Antibody variants against a MerR-type domain protein

Our target is an HTH MerR-type domain-containing protein from Actinomycetota. Its site is mostly helical, with a glutamate in one stretch, a histidine in another, and loop residues alongside.

Here is the target: MSQQPNSEHYRMAVYVISVAAELSGMHPQTLRNYERVGLLRPARTQGGSRRYSEADIALLHRIAQLVESGMNLEGIRHVLTLETEVGQLRSEVQALREHLAQQRASRGELVPTRQVLSVFTRRSGFFGEQ

And here is the starting antibody Fv: VH: QVQLQESGPGLVKPSETLSLTCTVSGFSISDYSVHWVRQAPGKGLEWLGVILIEGVILYNTPFTSRLTISVDTSKNQFSLKLSSVTAADTAVYYCARSGYTPFDHWGQGTLVTVSS VL: EIVLTQSPDFQSVTPKEKVTITCRASQSYYISLHWYQQKPDQSPKLLIKHNSQLVSGIPSRFSGSGSGTDFTLTINSLEAEDAATYYCQQSYVSRRTFGQGTKLEIK

Every structure and every change in binding here comes from computation, and none from measurement. Binder residues carry H: or L: for the heavy or light chain, target residues have no prefix, and numbering is sequential along each chain.

At the start, the heavy chain gathers around E22 and the light chain around H61. Each variant is built on the best design so far, the incumbent, and compared with it.

1. We begin with L:Y29G and L:V93P together, and predicted affinity falls. L:Y29, in CDR-L1, has no lasting target contact, while L:V93, in CDR-L3, rests against E54, I57 and A58 and makes a backbone hydrogen bond to H61. The variant cannot be placed reliably. Glycine may loosen one loop or proline distort the other, but we cannot separate the two.

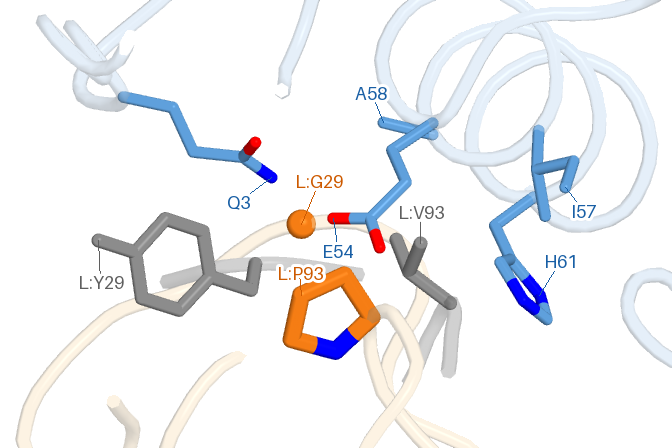
L:Y29G and L:V93P are overlaid on the earlier pose near E54, I57, A58 and H61, with old side chains gray, new ones orange and target residues blue. Dashes in these pictures mark polar contacts in a single prediction; a bond that most other predictions lack is treated as absent in the text.

2. With H:G99K, in CDR-H3, predicted affinity rises sharply, and this becomes the incumbent. Lysine, like the glycine before it, only grazes E22, but neighbouring H:Y100 gains a backbone hydrogen bond to that glutamate. Perhaps replacing glycine steadies the loop, and a positive charge may suit the acidic surroundings.

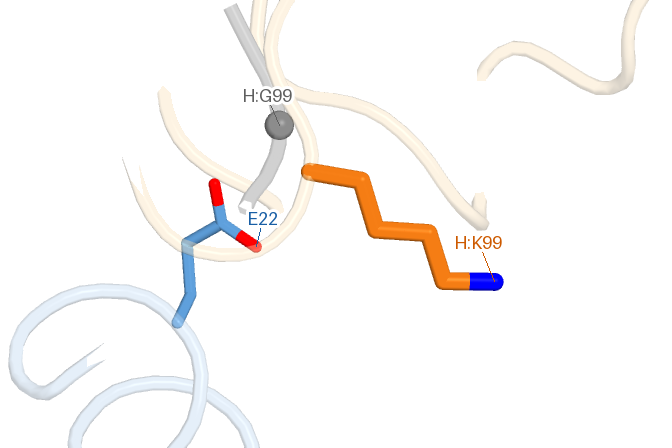
H:G99K is shown beside E22.

3. Next come L:Y29V and L:V93A, which are predicted to improve binding, and both are carried forward. Neither new residue holds a contact with the target, so those of L:V93 are gone. The pose shifts, however, and L:I31 now lies against A64, Q65 and E68. The benefit may come from this reseating of the light chain along the helix.

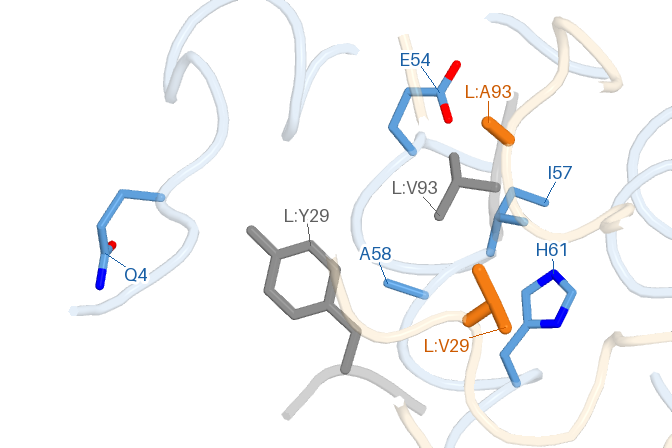
L:Y29V and L:V93A are shown with E54, I57, A58 and H61.

4. Now take H:Y100F, where predicted affinity is much lower. Both rings sit against A21, M26, H27 and P28, so the contacts do not explain the loss. The only chemical difference is the tyrosine hydroxyl, which may matter for solvation or for the shape of CDR-H3.

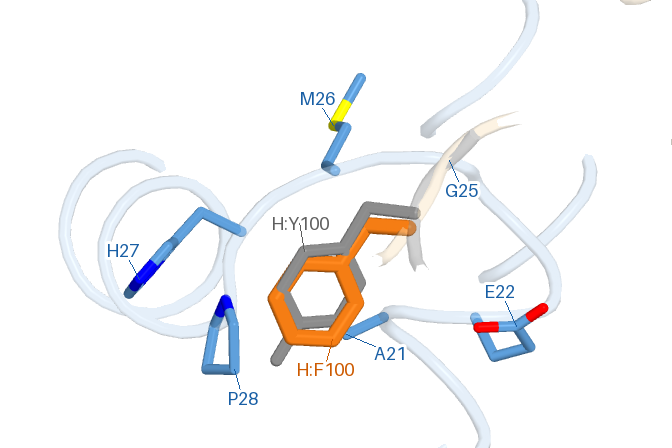
H:Y100F is shown among A21, E22, M26, H27 and P28.

5. L:S32I, in CDR-L1, is predicted to impair binding severely. The serine hydrogen-bonds to H61, and with isoleucine no dependable pose emerges. A branched hydrocarbon cannot make that bond and may be too bulky for the space.

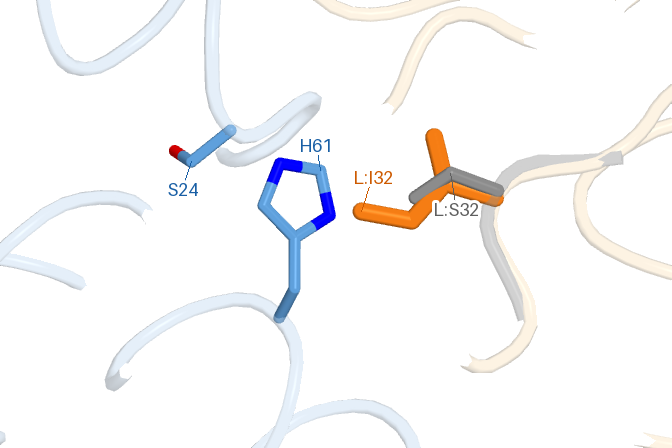
L:S32I is overlaid on the earlier pose near S24 and H61.

6. When we combine H:K99G with L:S94L, predicted affinity decreases greatly. Leucine in CDR-L3 settles against Y15 and L23, which serine only brushed, and L:R96 gains a salt bridge to E22. The restored glycine still skims E22. Meanwhile H:E54 loses V19, and both L:I31 and L:S67 lose Q65. Given variant 2, removing the lysine is a likely cause, though the leucine's own effect is unknown.

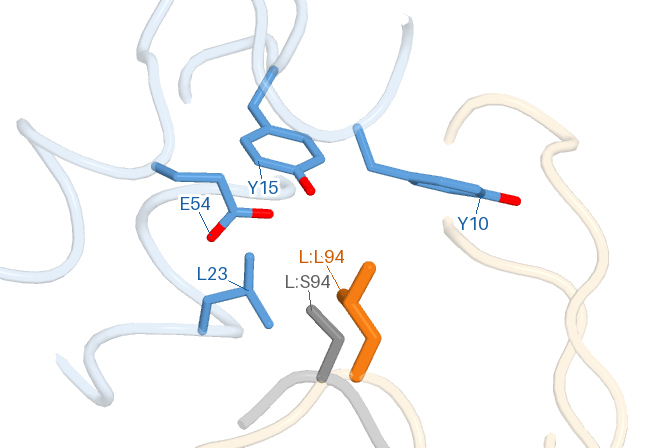
L:S94L is shown with Y10, Y15, L23 and E54.

7. Moving to CDR-L2, we have L:S52E, and predicted affinity falls steeply. The serine hydrogen-bonds to E68, whereas the variant has no trustworthy placement. Glutamate would put one negative charge beside another, so repulsion is a reasonable inference.

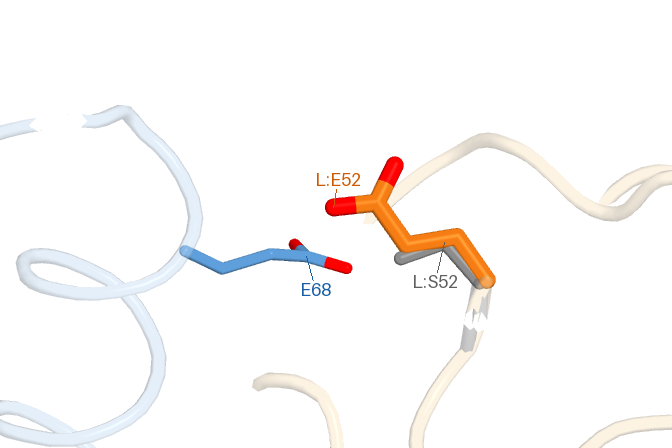
L:S52E is overlaid on the earlier pose beside E68.

8. The pair H:Y100A and L:S52A is predicted to impair binding greatly. One alanine removes the ring that covers A21 and M26 through P28, and the other removes the hydroxyl that bonds to E68. The resulting pose is uncertain, and either substitution, or both, could be responsible.

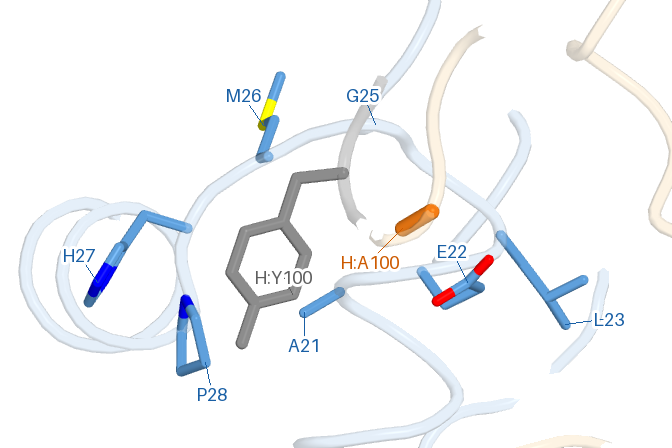
H:Y100A is overlaid on the earlier pose near A21, E22, M26, H27 and P28.

9. Back in CDR-L1, L:Y30G leaves predicted affinity far lower. The tyrosine lies across H61, R62 and Q65, and without it the complex cannot be modelled with confidence. Glycine probably costs both a broad surface against the helix and some loop rigidity.

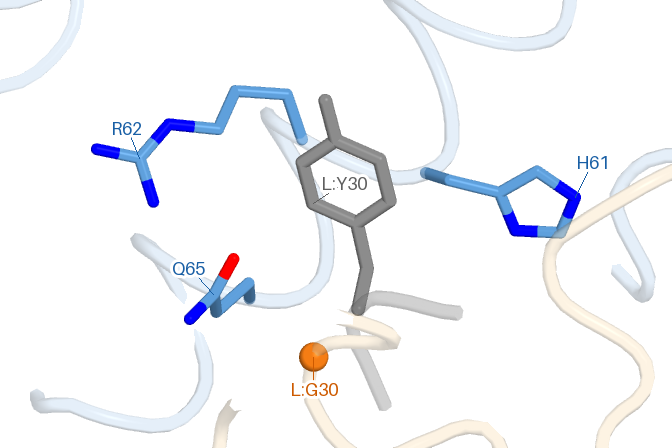
L:Y30G is shown with H61, R62 and Q65.

10. With H:I57T, in CDR-H2, predicted affinity is essentially unchanged, and the incumbent stays. Neither side chain keeps in contact with the target, which may explain the tolerance. H:S98 loses its hydrogen bond to E22, at no evident net cost.

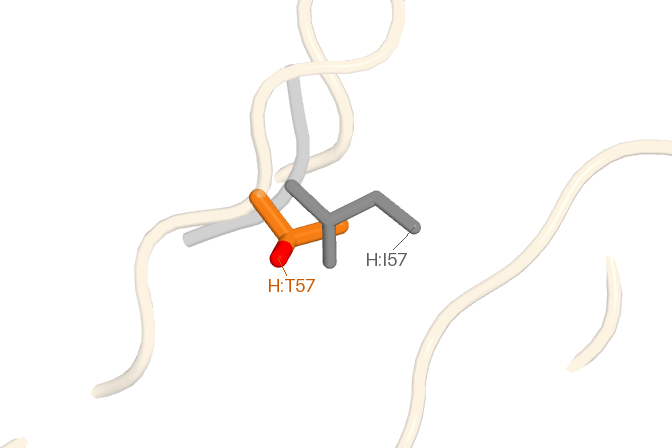
H:I57T is shown with no target residue close enough to draw.

11. In the same loop we try H:I53P, and predicted affinity increases, giving us a new incumbent. Proline rests on S18 as isoleucine did. H:S33 gains packing against E22, while H:E54 gives up V16, V19 and its hydrogen bond to S18. That exchange does not obviously account for the gain; proline may hold the loop in a favourable shape.

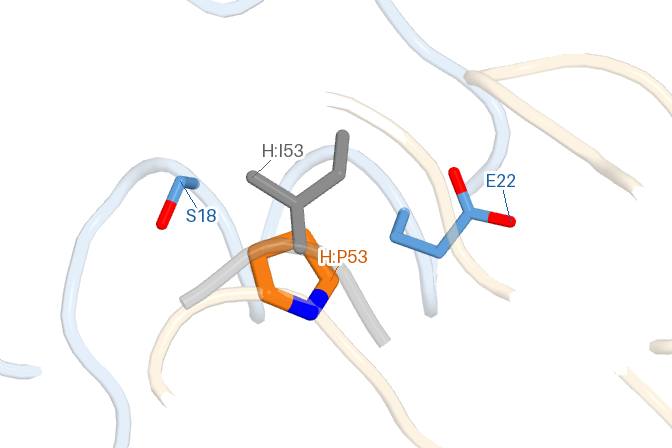
H:I53P is shown with S18 and E22.

12. Here L:Y30G is paired with L:R96Y, and predicted affinity decreases sharply. Glycine keeps only a glancing touch on Q65 where tyrosine covered H61, R62 and Q65. In CDR-L3, both arginine and tyrosine merely brush E22. H:E54 regains V16 and L:Y92 gains a backbone hydrogen bond to H61, but other light-chain contacts with A58, Q65 and E68 disappear. Variant 9 suggests that losing L:Y30 is enough to explain the result.

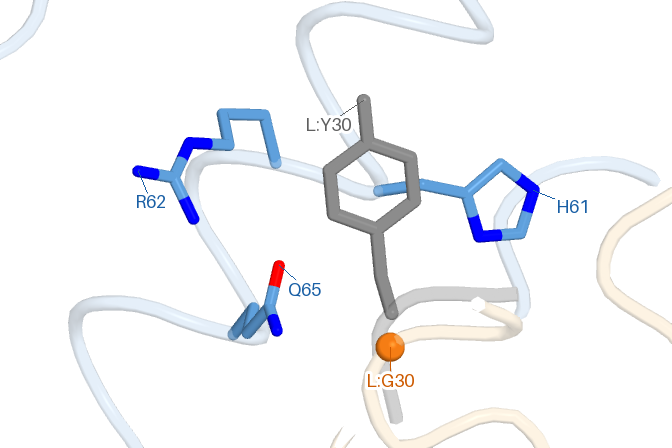
L:Y30G is shown near H61, R62 and Q65.

13. With L:N51K and L:Y92T, predicted affinity stays about level, so neither is kept. In CDR-L2, lysine replaces asparagine's hydrogen bond and packing at E68 with a salt bridge, while L:S52 loses its bond there. In CDR-L3, threonine gives up A58 but stays against H61 and adds a backbone hydrogen bond to it. Further contacts form with E22, E54 and H61. Gains and losses may simply cancel.

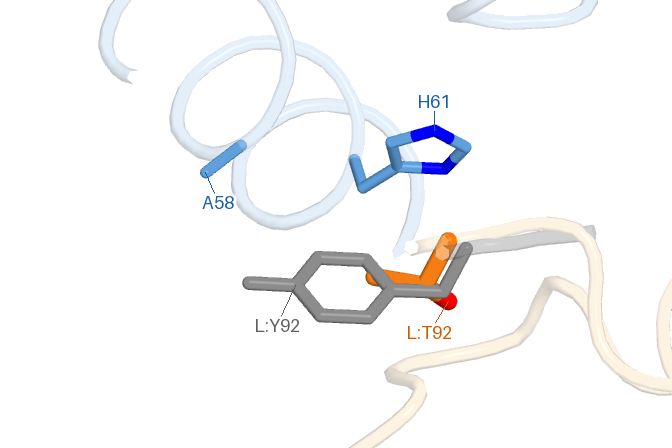
L:Y92T is shown with A58 and H61.

14. L:A93V restores the starting valine, and predicted affinity is much lower. Neither residue has a persistent target contact here, and L:Y92 even gains a backbone hydrogen bond to H61, so contacts leave the loss unexplained. This does isolate position L:93, suggesting that alanine contributed in variant 3, perhaps because the loop accommodates it more easily than valine.

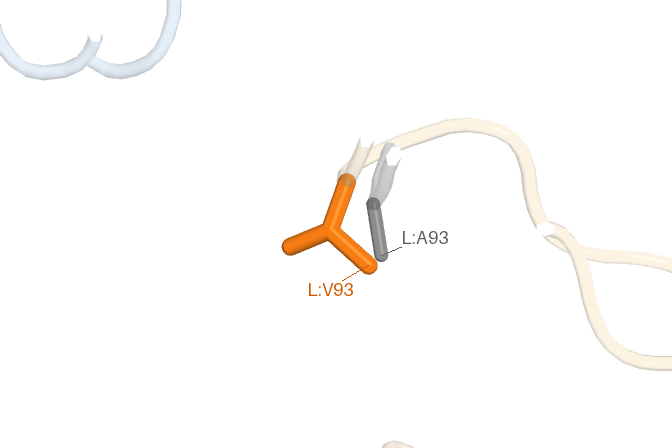
L:A93V is shown with no target residue near enough to include.

The best design overall is therefore variant 11, carrying H:I53P, H:G99K, L:Y29V and L:V93A. Its predicted affinity is far higher than at the start, and its interface is modelled with moderate confidence.

Here is its sequence: VH: QVQLQESGPGLVKPSETLSLTCTVSGFSISDYSVHWVRQAPGKGLEWLGVILPEGVILYNTPFTSRLTISVDTSKNQFSLKLSSVTAADTAVYYCARSKYTPFDHWGQGTLVTVSS VL: EIVLTQSPDFQSVTPKEKVTITCRASQSVYISLHWYQQKPDQSPKLLIKHNSQLVSGIPSRFSGSGSGTDFTLTINSLEAEDAATYYCQQSYASRRTFGQGTKLEIK

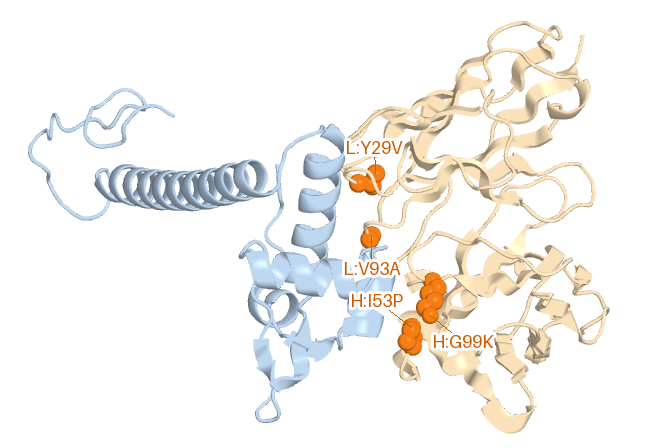
The final complex is shown with the target pale blue, the binder pale orange, and side chains that differ from the start as orange spheres.

So what does this target want? The predictions favour two tyrosines: H:Y100 against A21 and the M26 to P28 stretch, and L:Y30 across H61, R62 and Q65. They favour small hydrogen-bonding side chains at L:32, facing H61, and L:52, facing E68. They also favour lysine at H:99, proline at H:53 and alanine at L:93, probably in part through loop shape.

They disfavour glycine at H:99 or L:30, phenylalanine at H:100, isoleucine at L:32, valine at L:93, and a negative charge facing E68. Added contacts alone are a poor guide, since even a new salt bridge can appear without any rise in predicted affinity.